Researcher: The target is the LexA repressor from Bacillota: MLDQKAQSVLEYINERINEGVPPSVREICADLGIKSTSTVHKYLKQLEQEGYIERDQNLNRSIKMPGGCTTKVPLLGTVTAGLPILAVEQIEDYIPYKARYGNDKDLFALRVRGDSMINAGILDGDIIVSRKTTTAENGEIVVAMIDDEATVKRFYKEKGHFRLQPENDDYEPIIAKEVRILGKVISVMRFYE

The starting design is a 63-residue minibinder: DRIRPGESRREWRQRIAYELEMILLGIYWRMEDILEALGDKEGLRELMRIYDAIFRIIERIAQ

Structure prediction before any mutation:
Amino acid sequence: MLDQKAQSVLEYINERINEGVPPSVREICADLGIKSTSTVHKYLKQLEQEGYIERDQNLNRSIKMPGGCTTKVPLLGTVTAGLPILAVEQIEDYIPYKARYGNDKDLFALRVRGDSMINAGILDGDIIVSRKTTTAENGEIVVAMIDDEATVKRFYKEKGHFRLQPENDDYEPIIAKEVRILGKVISVMRFYE
Amino acid sequence: DRIRPGESRREWRQRIAYELEMILLGIYWRMEDILEALGDKEGLRELMRIYDAIFRIIERIAQ
Repeated sequence: MLDQKAQSVLEYINERINEGVPPSVREICADLGIKSTSTVHKYLKQLEQEGYIERDQNLNRSIKMPGGCTTKVPLLGTVTAGLPILAVEQIEDYIPYKARYGNDKDLFALRVRGDSMINAGILDGDIIVSRKTTTAENGEIVVAMIDDEATVKRFYKEKGHFRLQPENDDYEPIIAKEVRILGKVISVMRFYE
Repeated sequence: DRIRPGESRREWRQRIAYELEMILLGIYWRMEDILEALGDKEGLRELMRIYDAIFRIIERIAQ
């Protein structure tokens, strides 16, 4: 998560790259009112380390967006209630994923088993990509722990309880006083080969 | 790096300064990476000091 100043630097860089001329440190200082080059270098290093920008490998180095950047998202085999979600013991594989918004370290993937979410376009055998979180808003699709197993449902907070809603009329909603959310589903990947 | 046709002296100074900054940034990043890998914190401080000195010269070119 970027603080407000780092976000301002990123937005300026995005604007300049979209115009075809990456900004210099002098321009960042002048246009954003940053007096110290060490402060600009701190932000550039942070943005690069977090994957929002890349360094050009040419002699005349410049800033670029990670346009062809593919991150490796851990694909989890079995999610165990006693372990952190991204524990090495749970990681079965890694899949290439082109992140839309650039924060990749909080992502995990699961293979969908079953058909409880077919009306949301999530089919058996799909790979869902989720961002780790413990909270959700109404209508979001979440990965939650139920009886020591991960499940994918639409989340609703209702008066006095939570409802985990299947997107399949053949299934009953899960009503609970407490819900352990592991992540928010952000995309679905389906392969025919 | 001569003044181009239709380019003002001010535009020329700005373009040259930009080009010099990109070269300086490339040098800075390469040295920073090496010094961090070596754990050389004094070297990192000296690198920043030298960068700032060159940066100020470039600012004068850009005036």

Where do they meet?

Modeller: The binder's two helices lie across target helices carrying R26, T37, H41 and K45, and loops carrying S24, R55 and R61. The site is polar and rich in positive charge. Every structure and binding outcome here is computed, not measured.

Researcher: Binder M22, in helix 1, rests against target S24 and S62. Should I prioritize M22->Q?

Modeller: No particular reason; predicted binding is about the same. Glutamine meets target N60 and makes backbone hydrogen bonds with S62, while binder W29 loses target R61. The changes may cancel out. We keep the starting design.

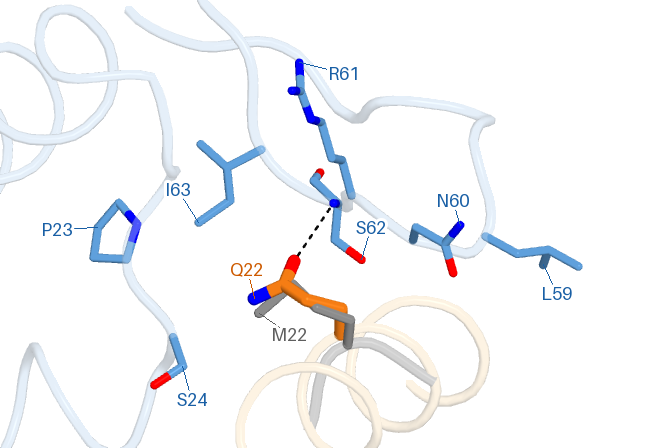
M22->Q beside target S24, N60 and S62, with the old side chain gray, the new one orange and target residues blue. Here and below, any dashes link polar atoms that lie close in one sampled model; the text counts only contacts that most of the models share.

Researcher: Binder Y51, in helix 2, touches target T37 and hydrogen-bonds to H41. Should I expect Y51->R to leave binding intact, or change it?

Modeller: Change it for the worse, by prediction. The mutant has no reliable placement. Arginine probably suffers from lacking the ring and bringing positive charge to a positive site.

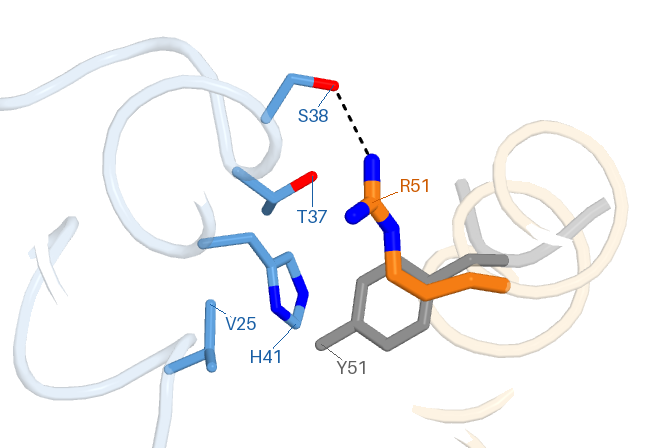
Y51->R with target V25, T37, S38 and H41.

Researcher: Binder E21 hydrogen-bonds to target S24 and pairs with R26, E32 pairs with target K45 and R55, and A62 touches target R26. Does combining E21->S, E32->W and A62->Q damage the interface?

Modeller: Yes, predicted binding suffers, and the pose is uncertain. Removing acids that face basic residues is a plausible cause, but no single mutation can be blamed.

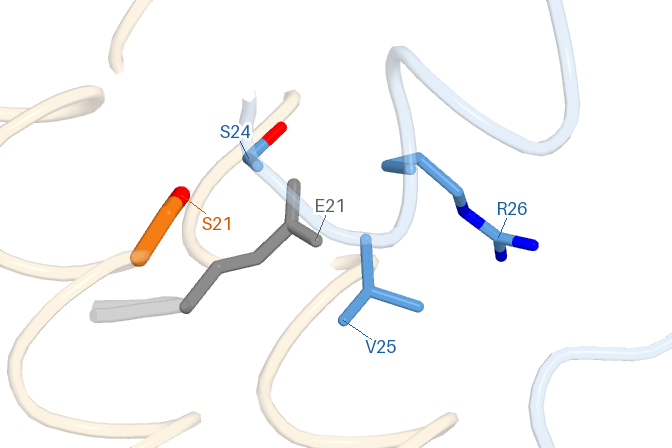
E21->S with target S24, V25 and R26.

Researcher: Binder A17 grazes target R26, M48 lies against target S38 and H41, and F55 covers target V25, R26 and T37. Where does A17->E with M48->E and F55->L land relative to the running best?

Modeller: Below it in the predictions, with no trustworthy pose. Adding acid is evidently not enough. Losing the broad ring at 55 may matter, though the effects are entangled.

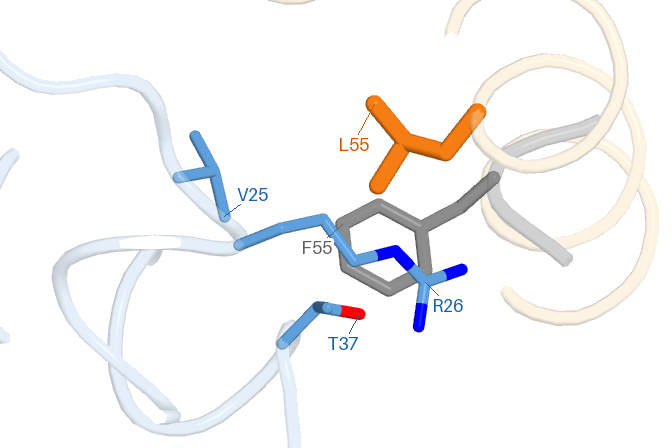
F55->L with target V25, R26 and T37.

Researcher: Binder M22 meets target S24 and S62, Y28 leans on target H41, and M48 touches target S38 and H41. Do M22->Q, Y28->Q and M48->H together reduce affinity?

Modeller: Yes, predicted affinity decreases, and the binder's position is unresolved. M22->Q is neutral alone, so suspicion falls on the mutations around target H41.

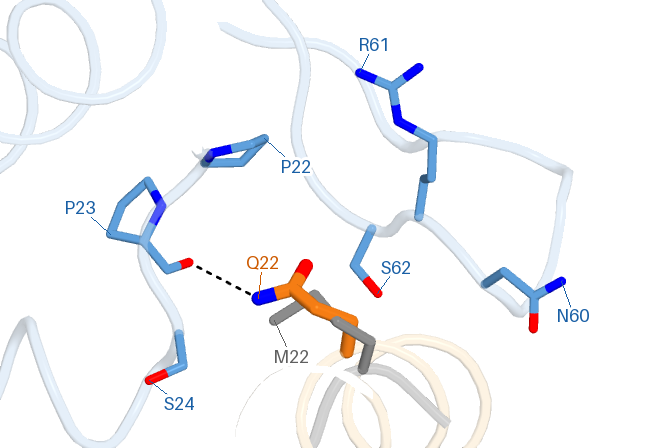
M22->Q with target S24, N60, R61 and S62.

Researcher: Binder E21 engages target S24 and R26, G26 skims target R61, and F55 contacts target V25, R26 and T37. Rate E21->S with G26->E and F55->M as positive, negative or null for affinity.

Modeller: Negative, most likely, as modelled. No dependable pose emerges. Target R26 loses both an acidic partner and an aromatic neighbour, which could explain it.

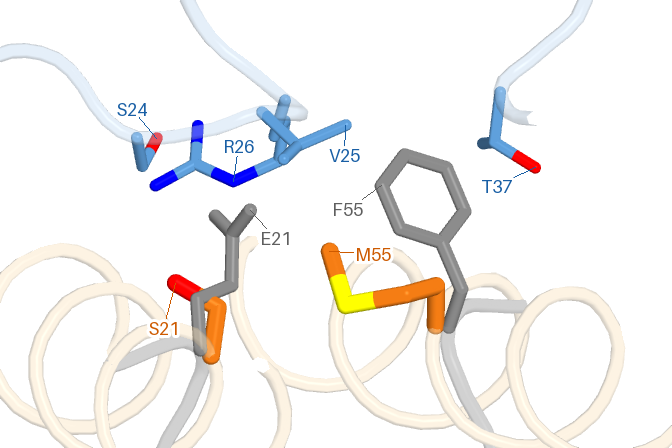
E21->S and F55->M, laid onto the earlier design's pose, with target S24, V25, R26 and T37.

Researcher: Back to binder Y51, against target T37 and H41. Should I prioritize Y51->H?

Modeller: No, deprioritize it; predicted binding falls and the placement is doubtful. Histidine and arginine can both hydrogen-bond, so I infer that tyrosine's size and shape matter here.

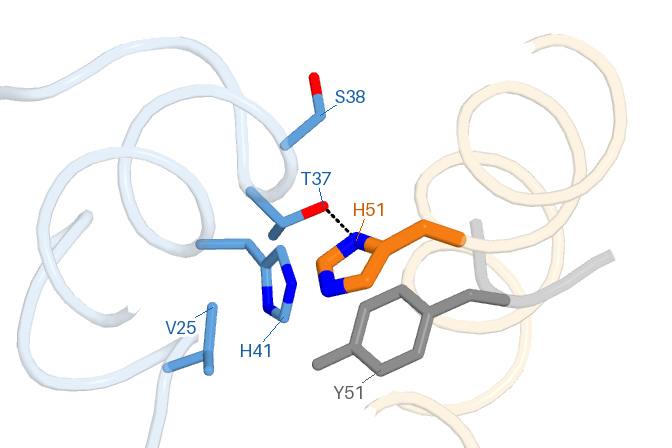
Y51->H with target V25, T37, S38 and H41.

Researcher: In helix 1, binder E21 holds target S24 and R26, L25 brushes target V25 and H41, and W29 lies against target R55 and R61. Will E21->D, L25->D and W29->F together leave binding intact, or change it?

Modeller: Change it for the better, by prediction, making this the running best. Binder D21 keeps the salt bridge to target R26, D25 hydrogen-bonds to the backbone of target V25, and F29 settles against target H41, L44 and R55. Binder D33 gains a salt bridge to target K45, though Q14 loses its bond to target R26. Short acids and a smaller ring may fit more closely, but the credit belongs to the set.

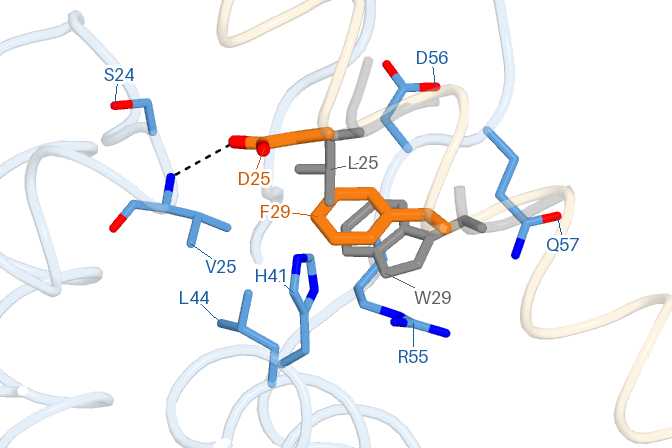
W29->F and L25->D with target V25, H41, L44 and R55.

Researcher: Binder K41, in helix 2, has no lasting target contact. Does K41->E damage the interface?

Modeller: No, predicted binding holds. Glutamate makes no steady contact either, so the charge reversal is probably too remote to matter. It is not kept.

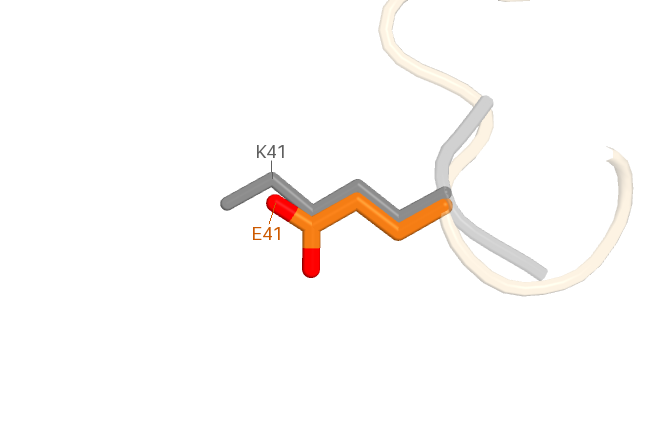
K41->E, with no target residue close enough to draw.

Researcher: Binder M48 sits against target S38 and H41. Where does M48->L land relative to the running best?

Modeller: On par, as computed, so methionine stays. Leucine keeps target S38 but loses H41, suggesting that methionine's contact with that ring contributes little.

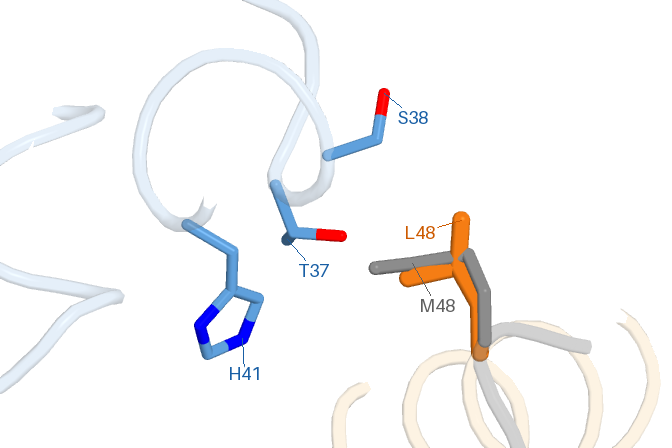
M48->L with target T37, S38 and H41.

Researcher: Binder G26 only grazes target D56 and R61. Does G26->A reduce affinity?

Modeller: No, predicted affinity seems steady. Alanine just skims target D56, Q57 and N58, so its methyl group apparently fits without adding much. Glycine stays.

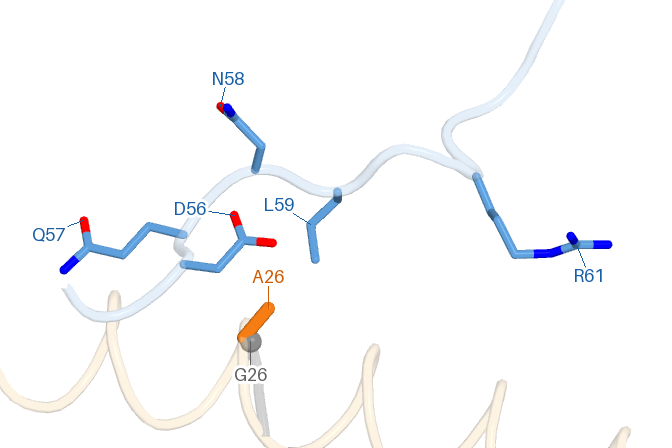
G26->A near target D56, Q57, N58 and R61.

Researcher: Binder F29 contacts target H41, L44 and R55, E32 pairs with target R55, and D52 hydrogen-bonds to target T37. How do you rate F29->H with E32->Q and D52->N?

Modeller: Strongly negative in the predictions, with no credible pose. A more polar ring beside target L44 and the loss of negative charge could each contribute; this mutant cannot separate them.

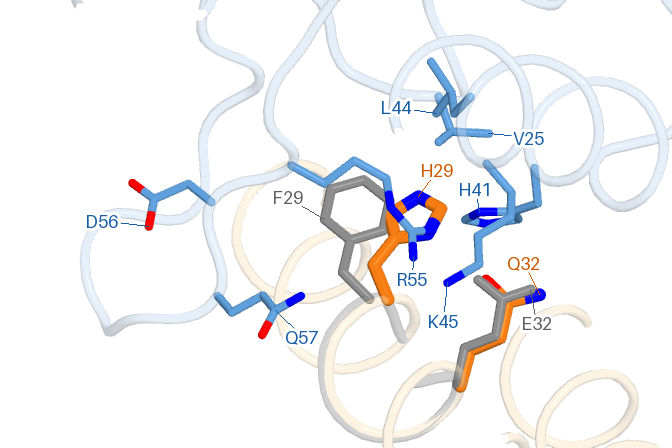
F29->H and E32->Q, laid onto the earlier design's pose, with target H41, L44, K45 and R55.

Researcher: Binder M48 is still against target S38 and H41. Should I prioritize M48->Q?

Modeller: Yes; predicted binding rises, and this becomes the running best. Glutamine keeps target S38 and hydrogen-bonds to T37 and H41. Binder Y28 takes up a hydrogen bond to target H41 as Y51 gives one up. An amide with methionine's reach probably suits this polar patch, where leucine has no bonding group to offer.

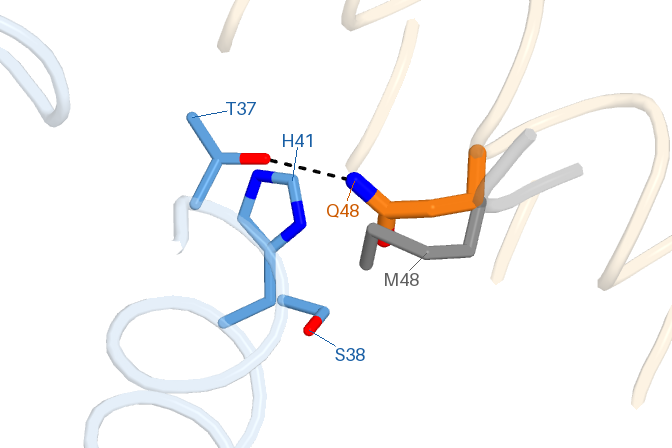
M48->Q with target T37, S38 and H41.

Researcher: Binder R9 and K41 have no steady target contact, and F29 now touches target L44 and R55. Do R9->E, F29->W and K41->E together leave binding intact, or change it?

Modeller: Leave it intact, by prediction, so none is kept. Neither glutamate engages the target. Tryptophan adds target R61 and I63, but binder Y28 loses its hydrogen bond to target H41, and binder R30 nears the like-charged target R61. Gains and losses may balance, and either ring seems acceptable here.

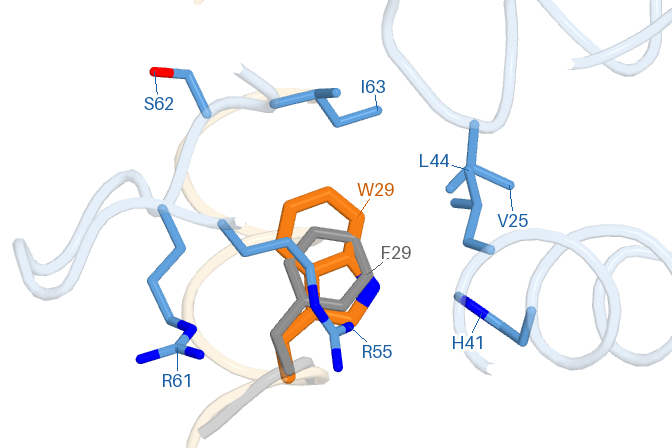
F29->W with target L44, R55, R61 and I63.

Researcher: Binder E32, in helix 1, forms a salt bridge with target R55. Does E32->S damage the interface?

Modeller: No, it is predicted to benefit binding and becomes the running best. Serine hydrogen-bonds to target K45, binder F29 gains target H41 and K45, and binder D33 pairs with target R61. Some hydrogen bonds go, including binder D21's to target S24. The small side chain may let its neighbours seat better, outweighing the lost salt bridge.

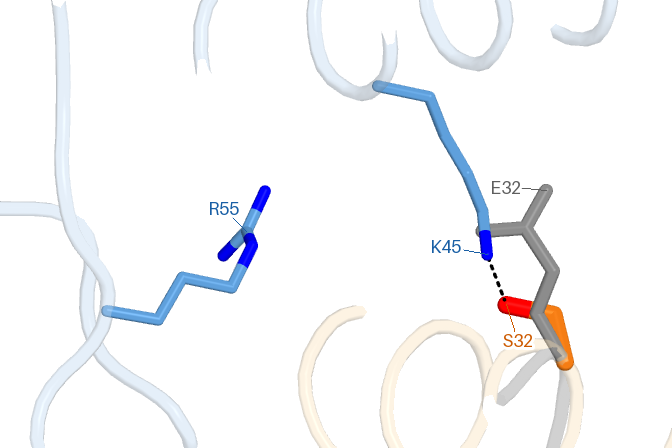
E32->S with target K45 and R55.

Researcher: Binder Y28 leans on target H41. Where does Y28->V land relative to the running best?

Modeller: Far below it, as modelled. Valine hardly reaches target H41, binder Q48 loses its hydrogen bond there, and binder D33 loses its salt bridge to target R61. Tyrosine's ring probably supports the surrounding contacts.

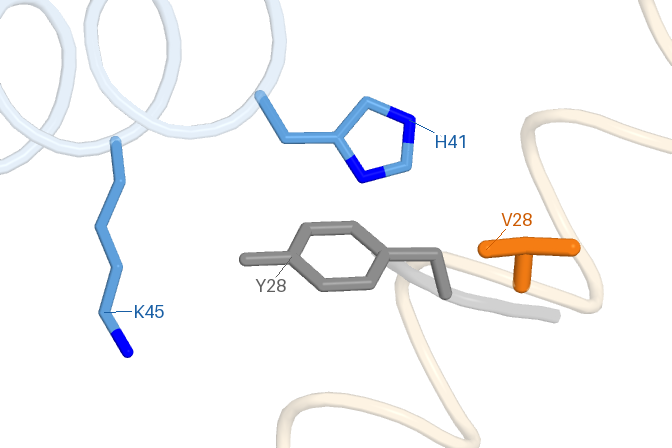
Y28->V with target H41 and K45.

Researcher: At that same contact with target H41, does binder Y28->S reduce affinity?

Modeller: Yes, predicted affinity drops sharply. Serine makes no lasting contact, and binder F29, S32 and E36 each lose a contact with target K45. Small side chains, polar or hydrophobic, apparently cannot span the gap the ring fills.

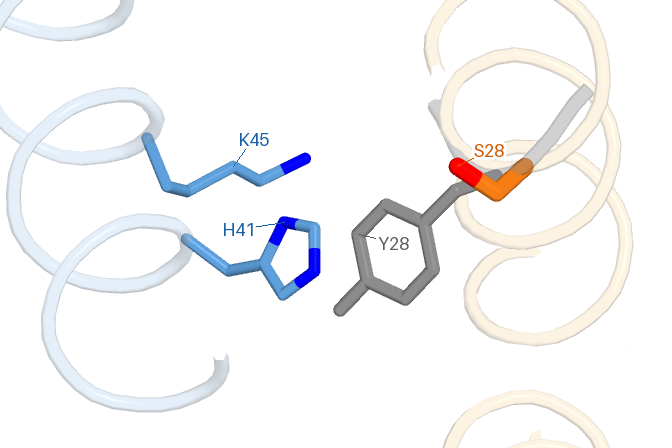
Y28->S with target H41 and K45.

Researcher: In helix 2, binder Q48 hydrogen-bonds to target T37 and H41, F55 lies against target R26 and T37, and E59 pairs with target R26. Rate Q48->Y with F55->S and E59->D for affinity.

Modeller: Strongly negative, by prediction, with no convincing placement. Crowding at 48, a missing ring at 55 and a shorter acid at 59 are all possible causes.

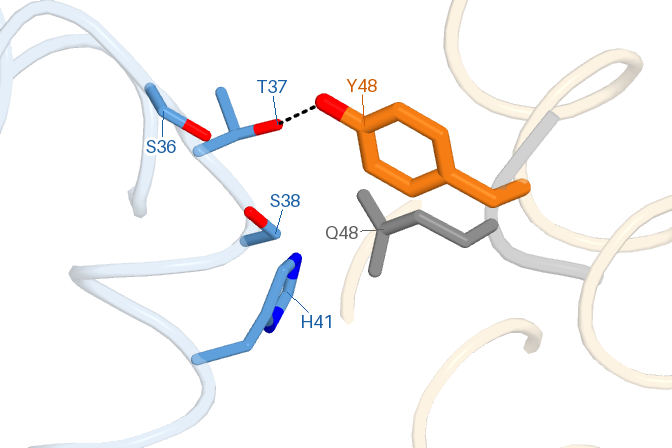
Q48->Y with target S36, T37, S38 and H41.

Researcher: Which design comes out best overall?

Modeller: The one carrying E21->D, L25->D, W29->F, M48->Q and E32->S. It has a confidently modelled interface and is predicted to bind far better than the start: DRIRPGESRREWRQRIAYELDMILDGIYFRMSDILEALGDKEGLRELQRIYDAIFRIIERIAQ

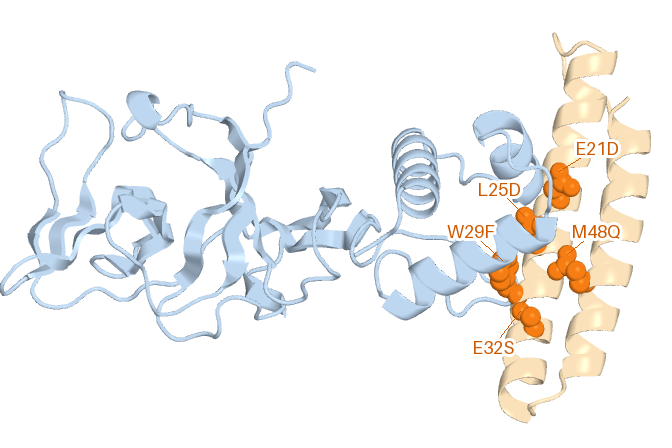
The final complex, with the target pale blue, the binder pale orange and side chains that differ from the start as orange spheres.

Researcher: What does this target want from a binder?

Modeller: The predictions favor aromatic rings around target H41 and T37, flanked by acids and hydrogen-bonding groups. Binder Y28 and Y51 have the clearest support, since every single substitution tried there lowers predicted binding. They also favor phenylalanine or tryptophan at binder 29 against target L44 and R55, glutamine at 48 for target T37 and H41, and a small serine at 32 beside target K45.

In the best model, binder D21 and E59 pair with target R26, D33 and E36 with target K45, and D33 also with target R61. Binder D25 bonds to the backbone of target V25, D52 bonds to target T37, and F55 covers target R26 and T37. These look worth keeping, though none is tested alone.

The predictions argue against shrinking binder Y28, putting arginine or histidine at 51 and, less certainly, replacing F55 or removing the acid at 21. Extra negative charge away from the interface brings no predicted gain, so place acids where they can reach a partner.